# Substitutions in an antibody against a lipoyl-binding domain

The surface this antibody covers is a patch of beta strands and neighbouring loops on a lipoyl-binding domain-containing protein from Pseudomonadota. Hydrophobic side chains lie there beside acidic and other polar ones.

Target: MERLAWREPLADGTAALTKEELMDLEITVPDLGEESPEATFVGWLKSVGEPVRAGEAIAEVMTQKVNLEVASPADGVLHAQLVEPEQTVAPGAVIGTVRTP

Starting antibody Fv: VH: DVQLQESGPSLVKPSQTLSLTCSVTGDSVTSDIWSWIRKFPGNRLEYMGYVFTSGLTVYNPSLKSRISITRDTSKNQYYLDLNSVTTEDTATYYCANYYGDYWGQGTLVTVSA VL: DIVLTQSPATLSVTPGNSVSLSCRASQSVSNNLHWYQQKSHESPRLLIKFANKLASGIPSRFSGSGSGTDFTLSINSVETEDFGMYFCQQGANLHPTFGGGTKLEIK

Backbone model:
């Protein structure tokens, strides 16, 4: 989920909304395969506030057949954890967010 | 070939911590999901818990905070600690991989004063 | 917890005859139901995984069927080496459970 941006004040001294833009990217459960429509959330491998790299495993889910790692969508900081262990998740479910630099 | 071997005390006093070791050969302790399972007198099996390749653990809720499963990658071993044991914890303890392909021979632990 | 109820508790059979063992789950486990054999003084041995898939090295006289809540282990032409305990186990959630077992004994 992206945040709206705003700009620095204009040069003529007119006050405007200024704020450095932050990007919060959703962490989603990947495709679990044809035979596994749902998974159980096992746990987080990273804590809120911890730095993460694109492609780095940050959570784990378990299907009826295998366990799968959920990777960070981008470099950044783990910003939110929206699910707890034992919750059922489906492909595409948002489980957290990464805040990009 | 993957082989599992349980080791530890055969007798533990009530209120003590039961500590067991599983030695893994033929595979890395970080390459599979590893479990502890016990069989009570009377042939009842209980899945105690397991540790993922990532190091995350899952425990049987009936064991609550009494159970701990840890690994030592340098020794290629994983461990069971069960705190505050009672005579009801008397059982044969097995290490196994989560998928059930490999089992240790089992070790009987008796909890008695 | 998902409770697995196995029946019968004891099953007597003459070698050469065929048998079926039942496992019923208290709620759907889809196909995440596995069967183990355990003989006296031995560790459990995986027979069937995911309801109907024969585990490596297991004779084809063993087969599994069912889905959801009702599962069956079948042994075609029981051999003397088949006597012992049989357990079902589910892995449909993070907390696997075993059934109470069926003892297969010589008639």

Every structure and binding outcome here comes from computation, not experiment. Numbering is sequential along each chain. Antibody residues are marked VH or VL, and unmarked residues belong to the target. Each variant is compared with its parent, the best design so far.

## VH phenylalanine 52 to isoleucine

Changing phenylalanine 52 to isoleucine in CDR-H2 is predicted to be damaging. The parent's ring rests against the target's Val42, Glu60, Met62 and Asn67. The variant cannot be placed reliably, so its contacts are unknown, but branching beside the backbone may fit poorly here.

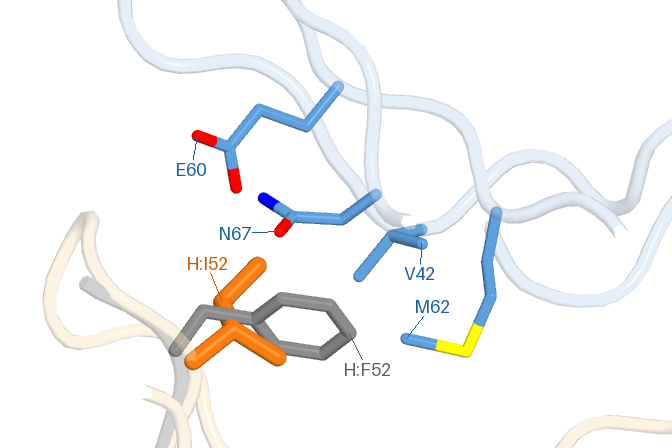
VH phenylalanine 52 (gray) to isoleucine (orange), with the target's Val42, Glu60, Met62 and Asn67 (blue). Throughout, dashed lines are the polar contacts of just the one model drawn; only those that persist from model to model count as bonds in the text.

## VH leucine 56 to methionine

Predicted affinity falls with leucine 56 to methionine, also in CDR-H2. Leucine covers a nonpolar stretch formed by Val42, Gly43 and Leu45. The more flexible methionine yields no dependable model of the complex.

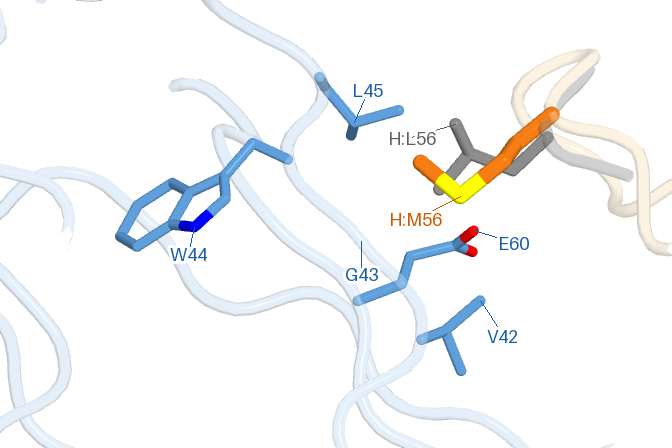
VH leucine 56 to methionine, near target Val42, Gly43, Leu45 and Glu60.

## VH phenylalanine 52 to leucine

Phenylalanine 52 to leucine gives a better predicted binder and becomes the parent. Leucine keeps Val42, Glu60 and Asn67, while VH Tyr50 takes over at Met62 and VL Ser30 loses its hydrogen bond to Gln64. Like phenylalanine, leucine branches one carbon further out than isoleucine, and its smaller bulk may let the loop settle better.

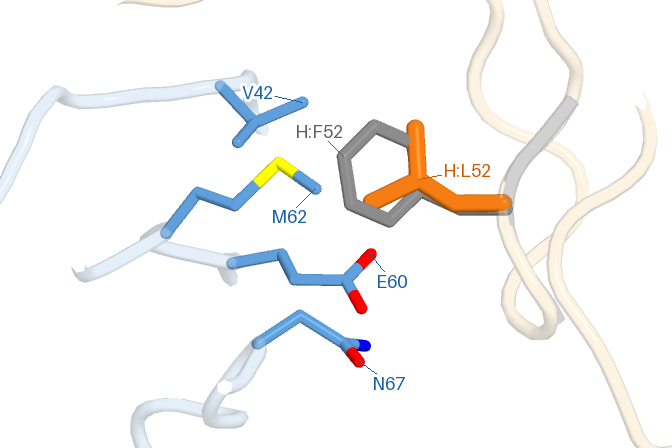
VH phenylalanine 52 to leucine, with target Val42, Glu60, Met62 and Asn67.

## VH serine 54 to leucine

Serine 54 to leucine, in CDR-H2, is predicted to be advantageous and is kept. Serine touches Leu45 and hydrogen-bonds to Glu60. Leucine lies against both, reaches Glu69 and bonds to Glu60 through its backbone. Glutamates have nonpolar stems, and covering them probably helps. VH Ile33, Leu56 and Tyr99 also gain contacts, while VL His95 loses its packing against Glu86.

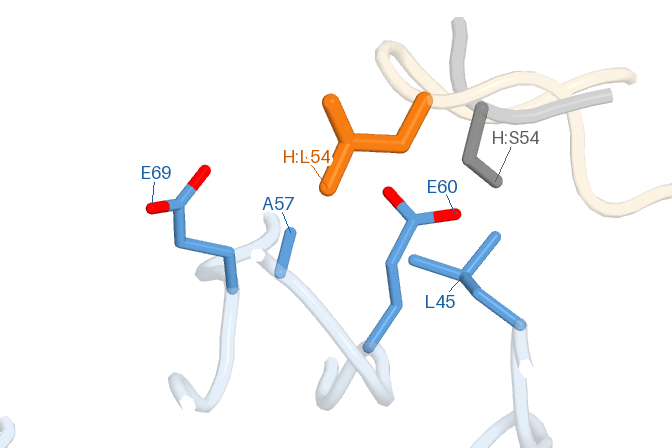
VH serine 54 to leucine, with target Leu45, Ala57, Glu60 and Glu69.

## VH leucine 54 to valine

With leucine 54 to valine, predicted affinity falls sharply. No trustworthy arrangement emerges. Valine may be too short to span Leu45, Glu60 and Glu69, and its branch beside the backbone could strain the loop.

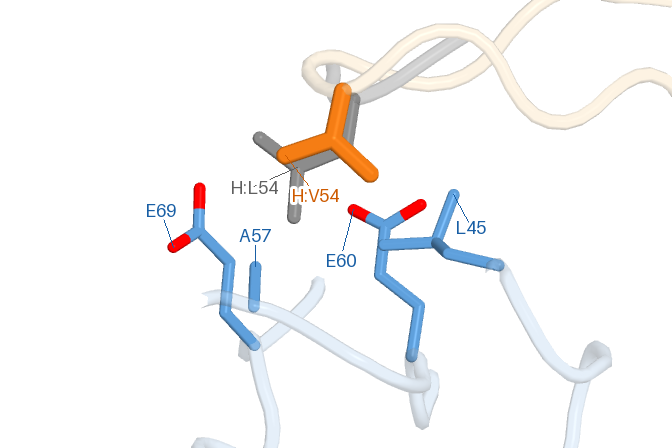
VH leucine 54 to valine, beside target Leu45, Glu60 and Glu69.

## VH tyrosine 50 to leucine

Tyrosine 50 to leucine, in CDR-H2, makes a poorer predicted binder. The ring leans on Met62, whereas leucine finds no lasting contact. VH Leu54 also loses Glu69, although VL His95 regains its packing against Glu86. Aromatic rings pair well with methionine sulfur, which may be what is missed.

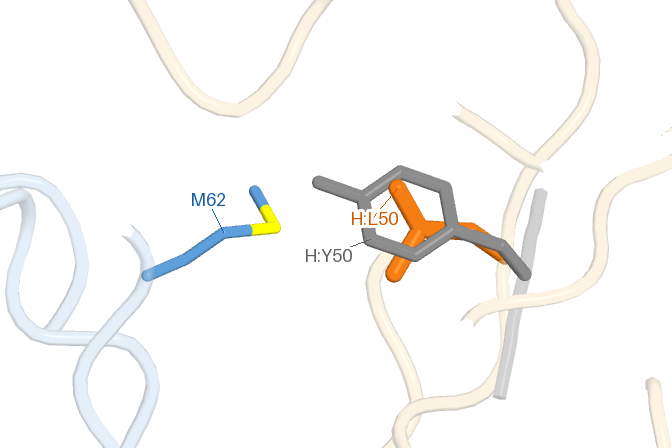
VH tyrosine 50 to leucine, with target Met62.

## VH leucine 56 to methionine

On the current parent, leucine 56 to methionine is again predicted to be damaging. Methionine keeps Gly43 and Leu45 but trades Val42 and Glu60 for Trp44. VH Leu54 loses both Leu45 and its backbone bond to Glu60, suggesting that the longer side chain unsettles its neighbour.

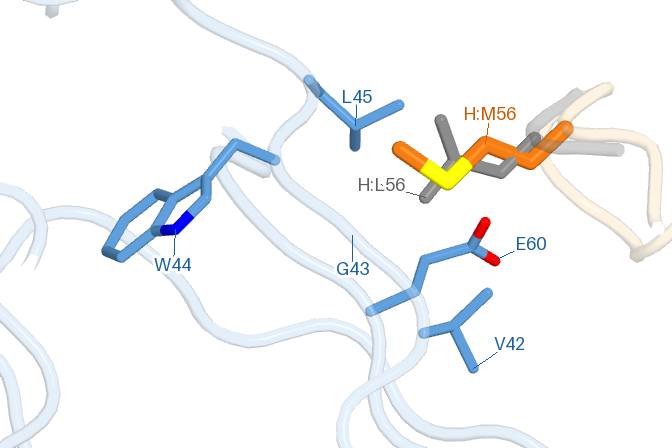
VH leucine 56 to methionine, with target Val42, Gly43, Trp44, Leu45 and Glu60.

## VH leucine 52 to histidine

Leucine 52 to histidine produces a much poorer predicted binder. In the parent, leucine now nestles among Val42, Glu60, Met62 and Asn67. The variant's placement is uncertain, but a polar ring plausibly pays a price for burial beside valine and methionine.

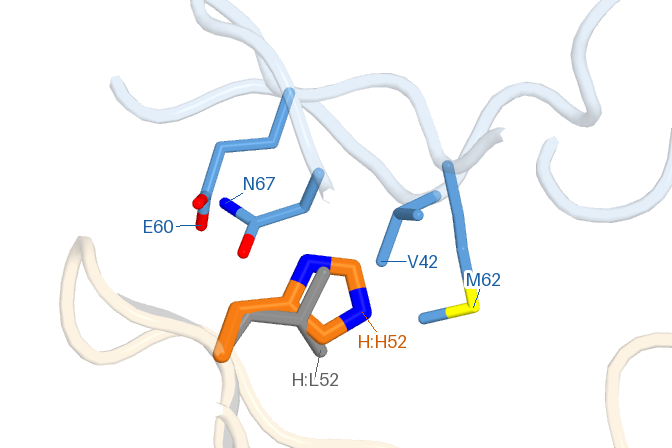
VH leucine 52 to histidine, laid onto the parent's pose, with target Val42, Glu60, Met62 and Asn67.

## VH tyrosine 99 to phenylalanine

Tyrosine 99 to phenylalanine, in CDR-H3, is predicted to be tolerated, with no clear gain, so the parent stays. Tyrosine touches Lys65 and hydrogen-bonds to the backbone of Lys65 and Val66. Phenylalanine retains only the packing. Those bonds apparently add little, perhaps because water serves the backbone equally well.

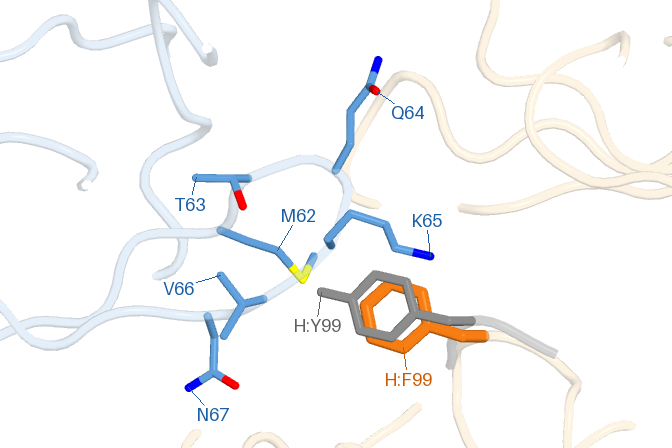
VH tyrosine 99 to phenylalanine, along target Met62 to Asn67.

## VH tyrosine 50 to phenylalanine and VL glycine 91 to threonine

Predicted affinity rises when VH tyrosine 50 to phenylalanine is combined with VL glycine 91 to threonine, and both are carried forward. The ring still meets Met62 without its hydroxyl. VL position 91, in CDR-L3, has no consistent target contact before or after, while VL Asn32 gains a hydrogen bond to Gln64. Neither substitution is tested alone, so neither can take the credit.

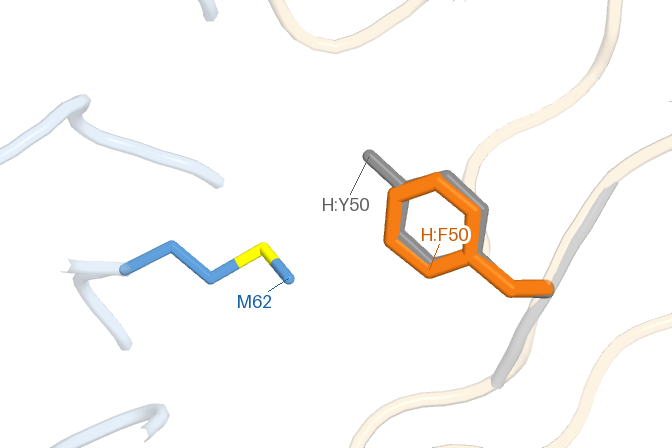
VH tyrosine 50 to phenylalanine, with target Met62.

## VH leucine 56 to phenylalanine

Leucine 56 to phenylalanine is predicted to be severely damaging. Leucine fits against Val42, Gly43, Leu45 and Glu60, with a backbone hydrogen bond to Glu60. The variant has no convincing binding geometry, possibly because a rigid ring is too bulky here.

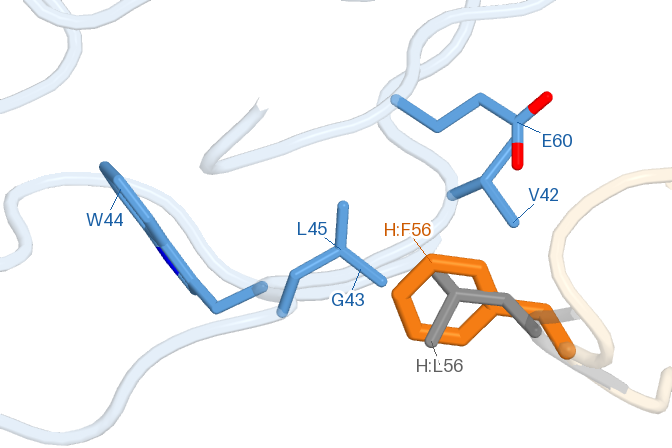
VH leucine 56 to phenylalanine, near target Val42, Gly43, Leu45 and Glu60.

## VH leucine 52 to glycine

Leucine 52 to glycine lowers predicted affinity. Glycine only grazes Glu60 and Asn67 and leaves Val42 and Met62 behind. New backbone hydrogen bonds, from VH Thr53 to Glu60 and VL Leu94 to Glu86, seem not to repay the lost packing.

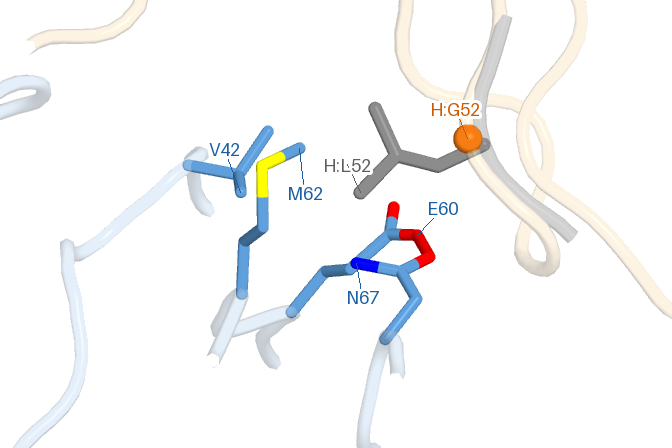
VH leucine 52 to glycine, with target Val42, Glu60, Met62 and Asn67.

## VH isoleucine 33 to lysine and VH leucine 54 to glutamine

Together, isoleucine 33 to lysine in CDR-H1 and leucine 54 to glutamine give a poorer predicted binder. Lysine keeps Met62 but loses Asn67. Glutamine preserves leucine's packing and hydrogen-bonds to Glu69, but the backbone bond to Glu60 disappears. Hydrogen bonds to Val66 and Gln64 also go, while VL gains some packing. Either substitution could be responsible, as both put polar groups where hydrophobic ones sat.

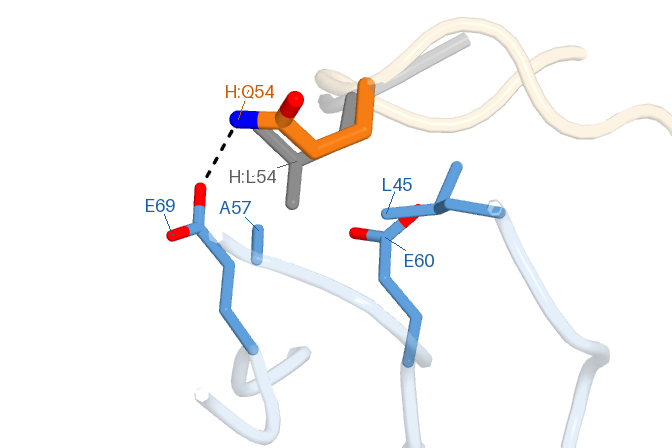
VH leucine 54 to glutamine, with target Leu45, Ala57, Glu60 and Glu69.

## VH leucine 54 to isoleucine

Predicted affinity drops steeply with leucine 54 to isoleucine. The isomer still touches Leu45, Glu60 and Glu69, but the backbone bond to Glu60 is gone and VH Leu56 loses that glutamate too. Taken with valine, this suggests that branching beside the backbone distorts the loop's fit.

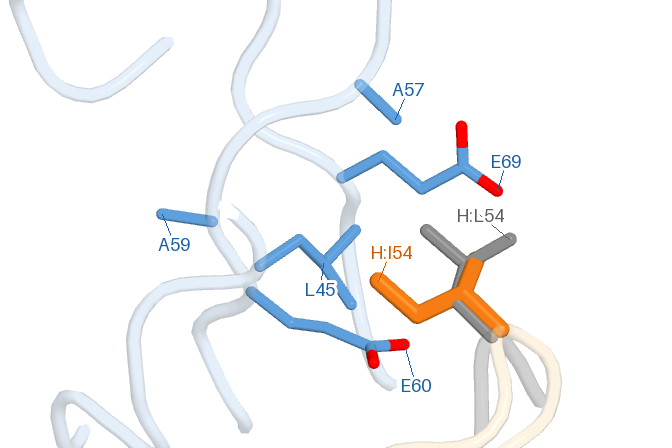
VH leucine 54 to isoleucine, among target Leu45, Ala57, Ala59, Glu60 and Glu69.

## VH leucine 56 to arginine

Leucine 56 to arginine is predicted to be highly damaging. The complex cannot be modelled with confidence. Although Glu60 offers an opposite charge, a long, charged side chain probably suits the Val42 to Leu45 stretch far less than compact leucine does.

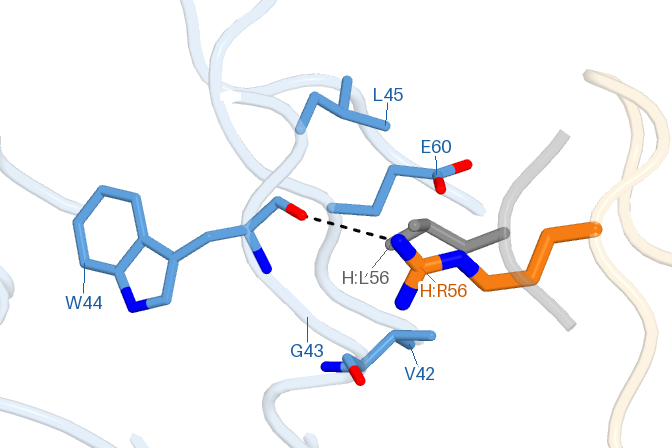
VH leucine 56 to arginine, near target Val42, Gly43, Leu45 and Glu60.

## VH tyrosine 99 to leucine

Tyrosine 99 to leucine yields a better predicted binder and is adopted. Leucine gives up the bonds to the target backbone but stays against Lys65. VL Phe50 gains Lys65, and VL Leu94 gains Met62 as VH Leu52 loses it. Since phenylalanine brings no gain, leucine's smaller size may be what lets VL close in.

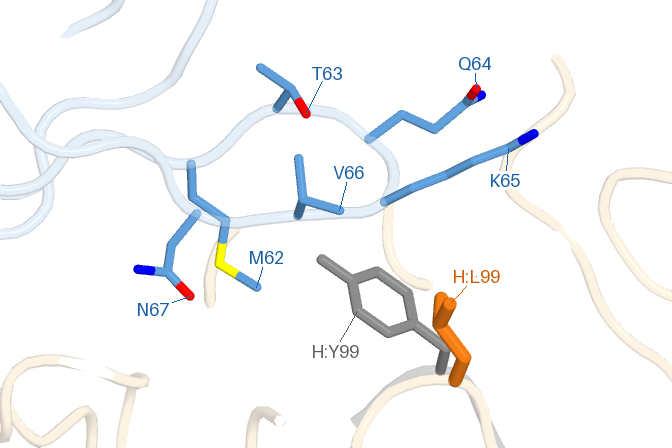
VH tyrosine 99 to leucine, along target Met62 to Asn67.

## The resulting antibody

The best design overall carries VH Phe50, Leu52, Leu54 and Leu99, plus VL Thr91. It is a far better predicted binder than the start, with moderate confidence in the modelled interface.

Final Fv: VH: DVQLQESGPSLVKPSQTLSLTCSVTGDSVTSDIWSWIRKFPGNRLEYMGFVLTLGLTVYNPSLKSRISITRDTSKNQYYLDLNSVTTEDTATYYCANYLGDYWGQGTLVTVSA VL: DIVLTQSPATLSVTPGNSVSLSCRASQSVSNNLHWYQQKSHESPRLLIKFANKLASGIPSRFSGSGSGTDFTLSINSVETEDFGMYFCQQTANLHPTFGGGTKLEIK

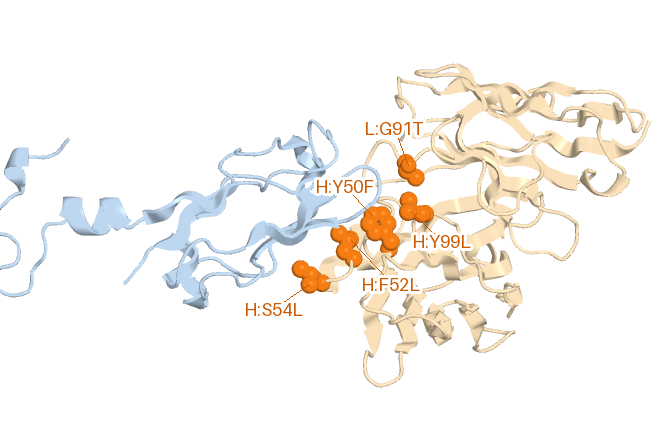
The final complex, with the target pale blue, the antibody pale orange and substituted side chains as orange spheres.

## What the predictions favor at this surface

CDR-H2 carries much of the modelled interface. The predictions favor leucine at VH 52, 54 and 56, covering Val42, Gly43, Leu45 and the stems of Glu60 and Glu69 while the loop's backbone bonds to Glu60. They also favor an aromatic ring at VH 50 against Met62, and leucine at VH 99 beside Lys65, where a hydroxyl appears dispensable.

Around this core, VH Ile33 and Tyr98 and VL Leu94 meet Met62, VL Asn31 and Asn32 bond to Gln64, and VL His95 bonds to Glu86. None of these is tested alone.

The predictions disfavor isoleucine, histidine or glycine at VH 52, valine or isoleucine at VH 54, and longer or bulkier residues at VH 56. Despite its glutamates, this surface appears to reward hydrophobic side chains of the right shape more than added charge.